Q: A phenylalanine sits on one of the target's helices, near a glutamate and a histidine. What protein is this, and what is the binder?

A: The target is a DUF721 domain-containing protein from Saprospirales, possibly just one domain of it, and the binder is an antibody Fv. All structures and binding effects here are computed predictions, not measurements.

Q: These are the sequences, numbered sequentially along each chain.

Target: MRQTNDQTLKEALYAFLNTNEKVKNKLFLAKINDFWQSKMGASITRYTTNVELKKHTLYFTITSAPLRHELSFSKEKIKEMMNEMLGESFVEEVVIR

Starting Fv: VH: DVQLQQSGAELVRPGASVKLSCKASGYTFTSLVIHWVKQTPVHGLEWIGAISRIFGGTAYSQKFKGKATKTADKSSSTAYMELRSLTSEDSAVYYCTIKTVDINAFPYWGQGTLVTVSS VL: DIVMTQSPKSMSMSVGERVTLSCKASENVGNSLSWYQQKPEQSPKLLIYGASTRYTGVPDRFTGSGSATDFTLTLSSVQAEDLADYYCGQSYKYPPTFGAGTKLELK

The two are predicted to dock like this:
Amino acid sequence: MRQTNDQTLKEALYAFLNTNEKVKNKLFLAKINDFWQSKMGASITRYTTNVELKKHTLYFTITSAPLRHELSFSKEKIKEMMNEMLGESFVEEVVIR
Amino acid sequence: DVQLQQSGAELVRPGASVKLSCKASGYTFTSLVIHWVKQTPVHGLEWIGAISRIFGGTAYSQKFKGKATKTADKSSSTAYMELRSLTSEDSAVYYCTIKTVDINAFPYWGQGTLVTVSS
Amino acid sequence: DIVMTQSPKSMSMSVGERVTLSCKASENVGNSLSWYQQKPEQSPKLLIYGASTRYTGVPDRFTGSGSATDFTLTLSSVQAEDLADYYCGQSYKYPPTFGAGTKLELK
């Protein structure tokens, strides 16, 4: 564990975000959307009509039943990947609908 | 165009394990998941399971749970399947294949790997 | 699991004859039905997807039809190169399942 005098601007920003849940949610949703768009490719993103982050649950609305089925067995891995990208264990559940 | 290159034929003893590989090249945005299919004269084509190349998530046919284990190497676009505790029932041709979302079918197949379990 | 039943098990035909192969699903699979050709010592090759759409490069003599539970593959005029096993498969729900195949032999 690092000493408390290892203060950084990043730490101050995260303290602010933790006290402003709506702002943090919007920032994290923006990061998630950017990641999804850039990493998944057009064949996945063109079938993704909505991405929502309600509290700690991340929802993907997928218009293709075949794609929903293939993504559904990766829900835990998607959660892990998103939390790694976000830098904290913020997402607690992923729902593919 | 997508191509799937599988590892070579295997001749193994009962009780041994074998690890098969499937490397995708010419990868397109539509090939997210590698599927494995077993073919025998008796049972025809049987789906074994699938692994996400991006996420590493897996699905298995109930029949093959405990027999097959799948892993992926994201950096090399290679999927692996290990078959354990081999018996003569495991002698088959094993294919890797890619299902594409746009057509919801299997347009890309590896050349197959023949596994022969000699008693 | 959805059971796919193909008929006939095999048939012998002369070049130029019309051939009809049947595939029946144990439950409604919509149009999520595909046909595959497999020649000796080769991998399966996709012929038809979406019940009736020919895959790229597949000759016009191959026609898929049907929906829900009853599907057919028709060759309007069999050629020597059509000697193969033919499989139907569904991708409507997991696990994907395949029929036992129909062996097409030339006289």

The first round is heavy-chain S52D, in CDR-H2, where serine grazes the target's Phe73 and Ser74. Is this a worse binder than the starting design?

A: Yes, it is predicted to bind worse, and no reliable pose emerges. A carboxylate may be costly to bury beside an aromatic ring.

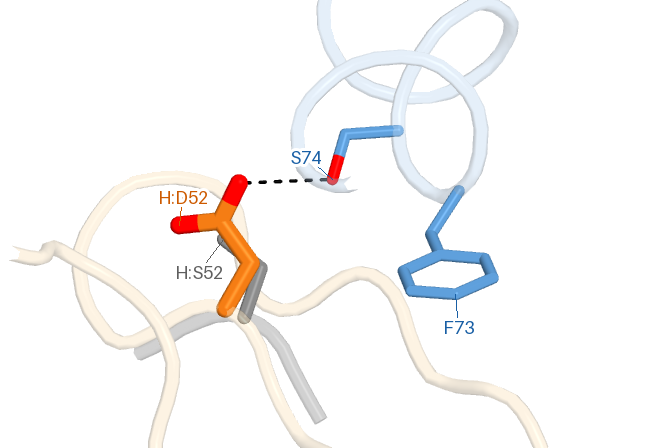
Heavy-chain S52D beside target Phe73 and Ser74, with the old side chain gray, the new one orange and target residues blue. Here and below, any dashes link polar atoms that lie close in one sampled model; only those that persist from model to model count as bonds in the text.

Q: Heavy-chain Ala50, also in CDR-H2, rests against the target's Phe73. Does the antibody bind better with A50S?

A: No, it is predicted to be far worse, with no dependable placement on the target. The added hydroxyl probably suits this nonpolar contact poorly.

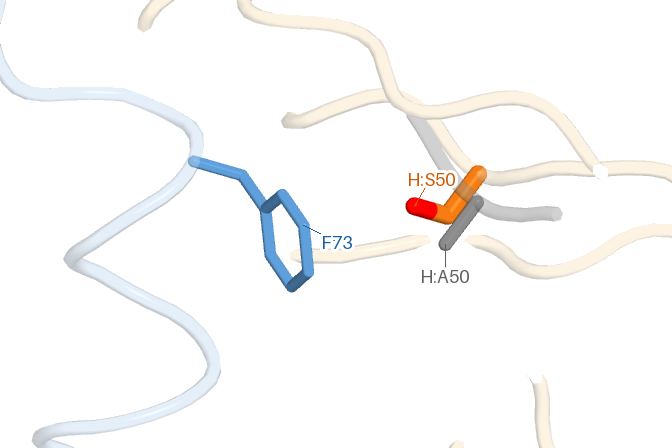
Heavy-chain A50S with target Phe73.

Q: Heavy-chain Phe55, in the same loop, nestles among the target's Met40, Ser74, Ile78 and Met81. How would F55M fare?

A: Likely far worse than the starting design. The pose becomes uncertain. Methionine is hydrophobic too, but a flexible chain may not fill this space as a flat ring does.

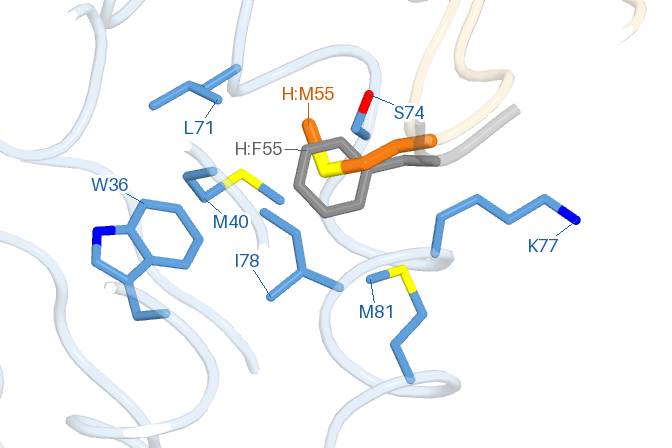
Heavy-chain F55M among target residues including Met40, Ser74, Ile78 and Met81.

Q: In CDR-H3, heavy-chain Val101 leans on the target's Tyr47 and Leu67. Does V101S impair binding?

A: Yes, severely in the prediction, which finds no convincing pose. These oily neighbours presumably offer little to compensate for burying a polar group.

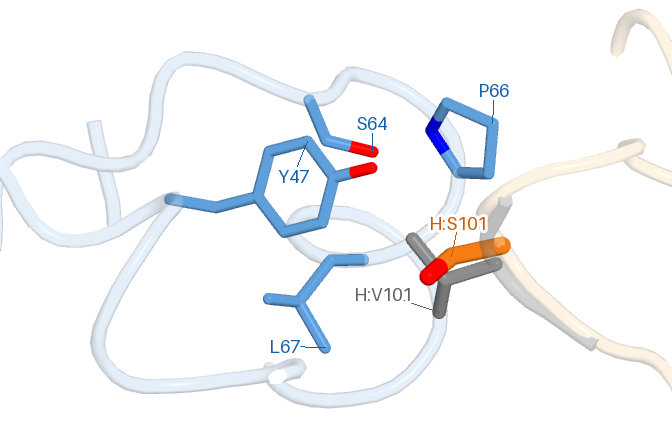
Heavy-chain V101S, laid onto the earlier pose, with target Tyr47, Ser64, Pro66 and Leu67.

Q: Next door, heavy-chain Asp102 forms a salt bridge with the target's Arg46 and a hydrogen bond to its Tyr47. Is the D102E variant a worse binder?

A: No, predicted binding is about the same, so aspartate stays. Glutamate keeps both interactions and also lies against Tyr47. The site seems to accept an acid of either length.

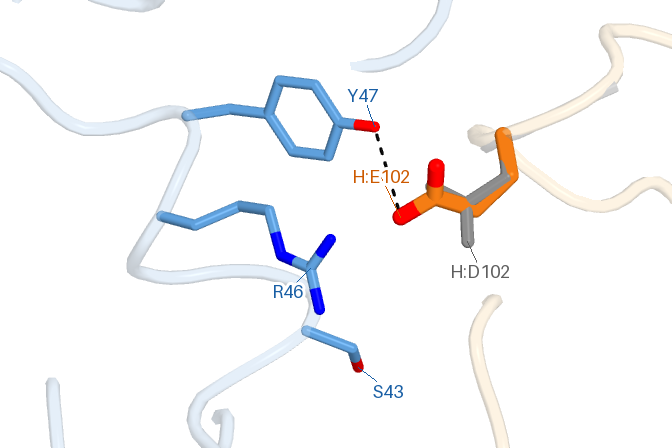
Heavy-chain D102E with target Ser43, Arg46 and Tyr47.

Q: Back at heavy-chain Phe55, which sits against the target's Met40, Ser74, Ile78 and Met81, is binding better with F55I?

A: No, it is computed to be far worse, without a trustworthy pose. Isoleucine is shorter and branches near the backbone. Taken with methionine, this suggests that hydrophobicity alone is not enough here.

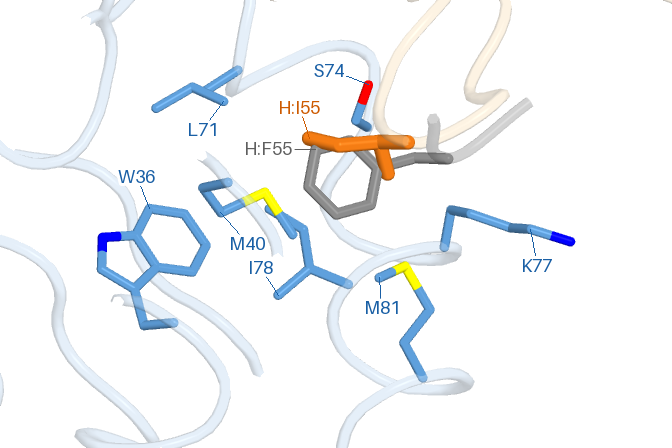
Heavy-chain F55I among target residues including Met40, Ser74, Ile78 and Met81.

Q: In CDR-H2, heavy-chain Gly57 skims the target's Phe73, Ser74 and Lys77, while heavy-chain Ala59 presses on Phe73. How would G57P and A59Y fare together?

A: Likely far worse than the starting design, and the complex is left unresolved. Proline could distort the loop, or tyrosine could crowd Phe73, but this round cannot separate the two.

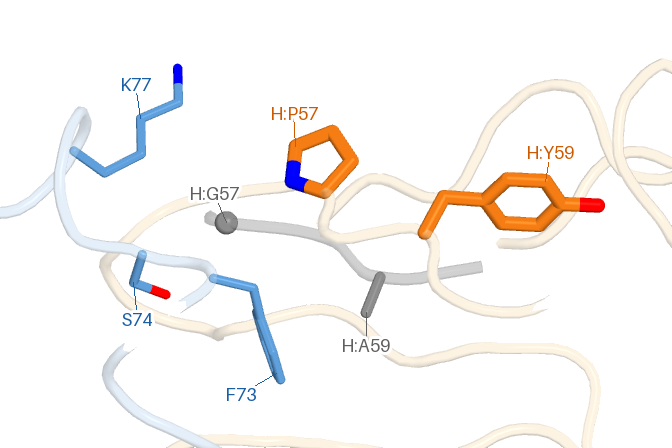
Heavy-chain G57P and A59Y, laid onto the earlier pose, with target Phe73, Ser74 and Lys77.

Q: Heavy-chain Asn104, in CDR-H3, rests on the target's Pro66, and light-chain Tyr92, in CDR-L3, brushes its His69. Do N104A and Y92S together impair binding?

A: No, predicted binding holds about level, and neither is kept. Both smaller residues only graze those same partners. Heavy-chain Val101 gains a backbone hydrogen bond to the target's Ser64, while heavy-chain Lys99 loses its salt bridge to the target's Glu70. These changes may offset each other.

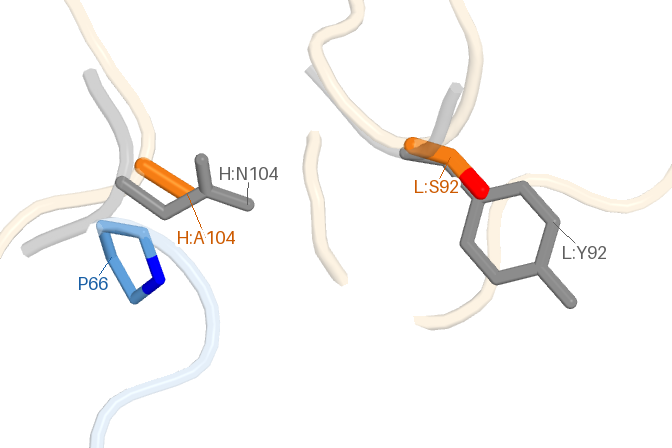
Heavy-chain N104A and light-chain Y92S, with the old binder laid onto the new pose and target Pro66 drawn.

Q: Heavy-chain Thr30, in CDR-H1, just reaches the target's Ser43. Is the antibody a worse binder after T30L?

A: No, it is expected to bind about the same, and threonine stays. Leucine only brushes the target's Ser43 and Ile44, probably too lightly to matter. Heavy-chain Phe29 gains contact with the target's Gly41, but heavy-chain Lys99 loses its packing against Glu70, and heavy-chain Asp102 its hydrogen bond to Tyr47.

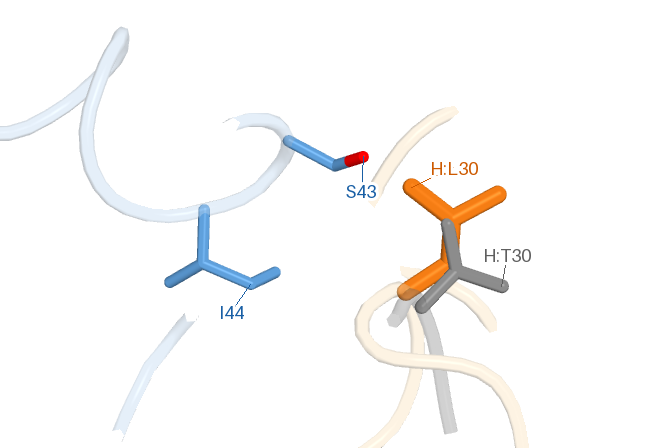
Heavy-chain T30L with target Ser43 and Ile44.

Q: Returning to heavy-chain Asp102, the partner of the target's Arg46 and Tyr47, does D102I give better binding?

A: No, the prediction is far worse, with no settled pose. Isoleucine can supply neither the salt bridge nor the side-chain hydrogen bond. Since glutamate is tolerated, the acidic group is probably what counts in this design.

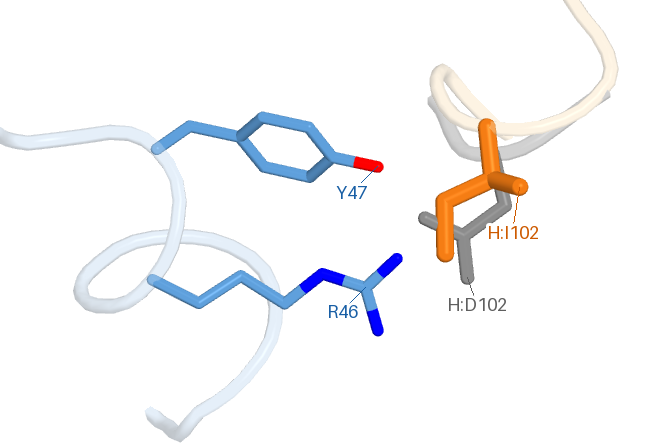
Heavy-chain D102I, laid onto the earlier pose, with target Arg46 and Tyr47.

Q: Heavy-chain Val33, in CDR-H1, lies against the target's Glu70 and Phe73. How would V33A fare?

A: Likely better than the starting design, making it the best design so far. Alanine touches both only lightly, but heavy-chain Leu32 now meets the target's Leu67, and heavy-chain Phe55 reaches its Trp36. The salt bridge from heavy-chain Lys99 to Glu70 is lost. Trimming the side chain may let neighbouring residues settle closer.

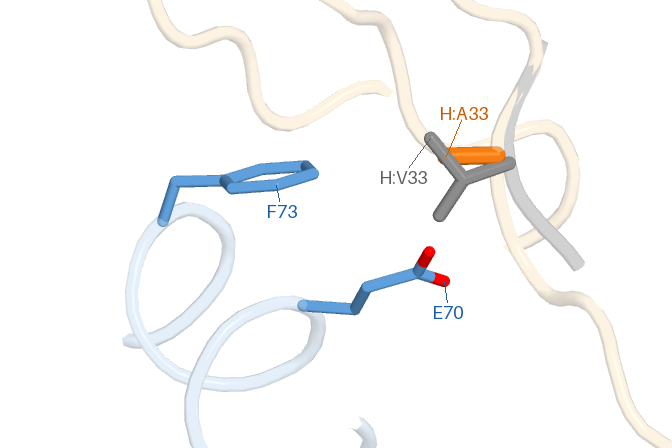
Heavy-chain V33A with target Glu70 and Phe73.

Q: In that design, heavy-chain Val101 contacts the target's Tyr47, Pro66 and Leu67. Does V101A impair binding?

A: No, it improves predicted binding and is carried forward. Alanine keeps the Tyr47 contact and makes a backbone hydrogen bond to the target's Ser64. Heavy-chain Ala33 now packs against Glu70 and bonds to it through the backbone, and heavy-chain Lys99 meets Pro66. Heavy-chain Leu32 leaves the target's Ile44, and heavy-chain Ile54 leaves its Lys39 and Met40. The antibody seems to shift its seat, and alanine, unlike serine, keeps this spot nonpolar.

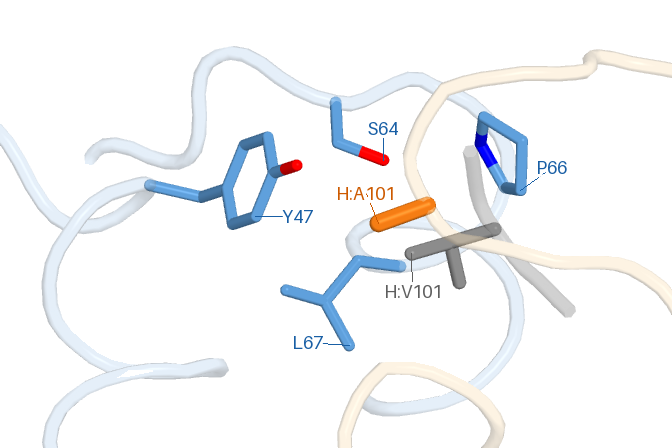
Heavy-chain V101A with target Tyr47, Ser64, Pro66 and Leu67.

Q: The next round combines heavy-chain I34V and A101V with light-chain Y94I. Ile34 has no lasting target contact, Ala101 engages the target's Tyr47 and Ser64, and Tyr94, in CDR-L3, covers its His69 and Phe73. Is this worse than the best design so far?

A: No, it is predicted to bind better, and all three are kept. Val34 makes no steady contact either. The restored Val101 regains Leu67 while keeping Tyr47 and the Ser64 bond, and light-chain Ile94 holds His69 but not Phe73.

Elsewhere, heavy-chain Ser52 packs against and hydrogen-bonds to the target's Glu70, while heavy-chain His35 loses its bond there. Heavy-chain Leu32 gains Pro66, and heavy-chain Ala33 leaves Phe73. Valine may suit the adjusted pose, but no single replacement can take the credit.

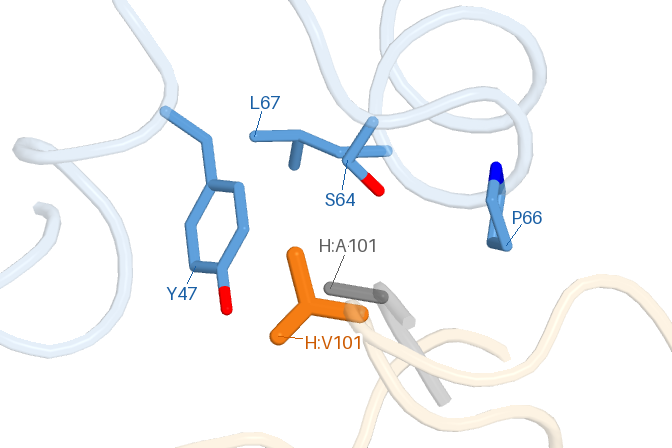
Heavy-chain A101V with target Tyr47, Ser64, Pro66 and Leu67.

Q: Heavy-chain Leu32 now touches the target's Pro66, Leu67 and Glu70, and heavy-chain Asn104 its Pro66. Heavy-chain Phe55 is surrounded by the target's Trp36, Lys39, Met40, Leu71, Ser74, Ile78 and Met81. Is binding better with L32S, F55L and N104Q together?

A: No, it is modelled as far worse. Ser32 trades its packing for a backbone hydrogen bond to Glu70, and Leu55 misses Trp36, Lys39 and Leu71. Gln104 adds contact with the target's Ala65 and a hydrogen bond to its His69, while heavy-chain Arg53 loses a backbone bond to Glu70. Lost hydrophobic packing plausibly outweighs the new bonds, though the blame cannot be divided.

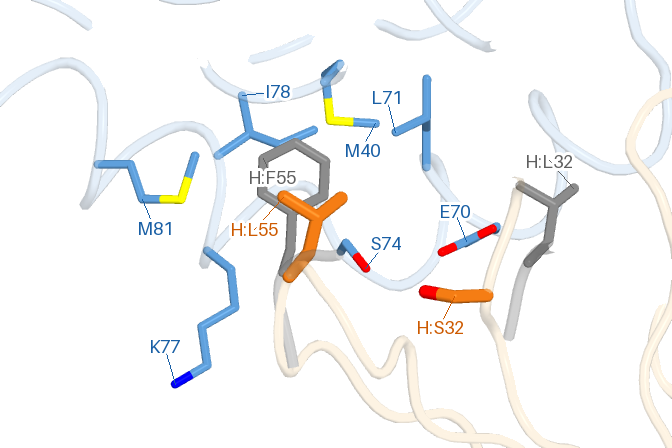
Heavy-chain F55L and L32S with target residues including Met40, Glu70, Leu71, Ile78 and Met81.

Q: Heavy-chain Gly57 still passes lightly over the target's Phe73, Ser74 and Lys77. How would G57Y fare?

A: Likely far worse than the best design so far, with no credible pose. There may be no room for a ring, or the loop may need glycine's backbone freedom. Either would fit the earlier round with proline.

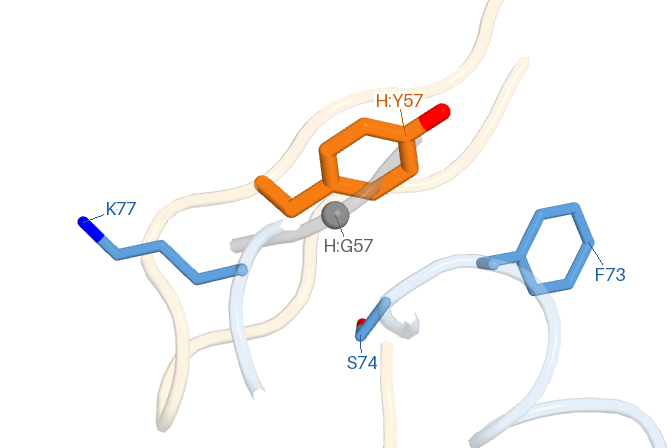
Heavy-chain G57Y with target Phe73, Ser74 and Lys77.

Q: Heavy-chain Phe29, in CDR-H1, grazes the target's Ser43 and Ile44, and heavy-chain Lys99, in CDR-H3, rests on its Pro66. Do F29A and K99T together impair binding?

A: No, they improve predicted binding, and both are kept. Ala29 and Thr99 touch those same partners only faintly. Heavy-chain Ile54 regains the target's Lys39, while heavy-chain Arg53 loses its backbone bond to Glu70. The contacts do not clearly explain the gain, or show which replacement supplies it.

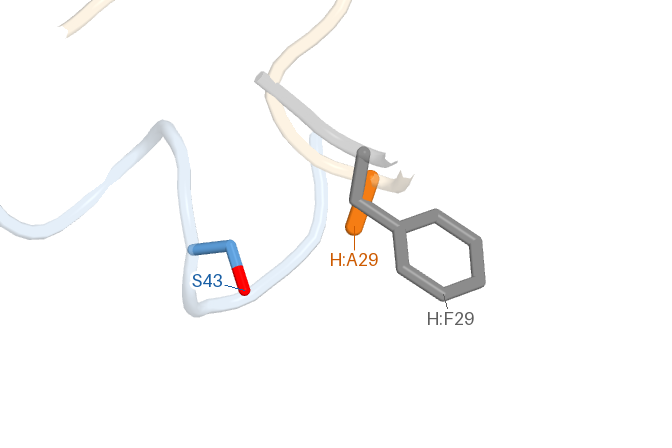
Heavy-chain F29A with target Ser43.

Q: Which design is best overall?

A: That last one, predicted to bind far better than the start, with a confidently modelled interface. It carries heavy-chain F29A, V33A, I34V and K99T, plus light-chain Y94I.

Final Fv: VH: DVQLQQSGAELVRPGASVKLSCKASGYTATSLAVHWVKQTPVHGLEWIGAISRIFGGTAYSQKFKGKATKTADKSSSTAYMELRSLTSEDSAVYYCTITTVDINAFPYWGQGTLVTVSS VL: DIVMTQSPKSMSMSVGERVTLSCKASENVGNSLSWYQQKPEQSPKLLIYGASTRYTGVPDRFTGSGSATDFTLTLSSVQAEDLADYYCGQSYKIPPTFGAGTKLELK

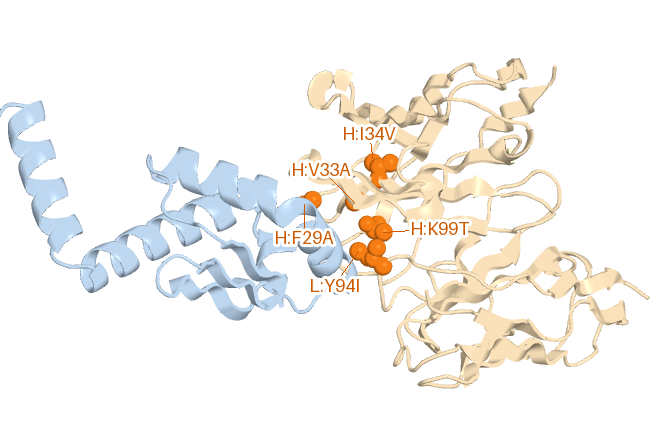
The whole final complex, with the target pale blue, the binder pale orange and side chains that differ from the start as orange spheres.

Q: What does this target want from a binder?

A: The predictions favor phenylalanine at heavy-chain 55, set into the largely hydrophobic patch around the target's Trp36, Met40, Leu71, Ile78 and Met81. Near the target's Phe73, they favor small heavy-chain residues: Ala50, Gly57 and Ala59. The target's Glu70 is held by heavy-chain Ser52 and the backbone of heavy-chain Ala33, with no salt bridge apparently needed.

Around the target's Tyr47, Pro66 and Leu67, the favored partners are nonpolar: leucine at heavy-chain 32, and valine or alanine at heavy-chain 101, whose backbone bonds to Ser64. Light-chain Tyr92 and Ile94 attend to the target's His69. An acid at heavy-chain 102 looks important in the starting design, though it is not among the final interface's main contacts.

On the heavy chain, the predictions argue against aspartate at 52, serine at 50 or 101, isoleucine at 102, bulk at 57, and trading the ring at 55 for an aliphatic side chain.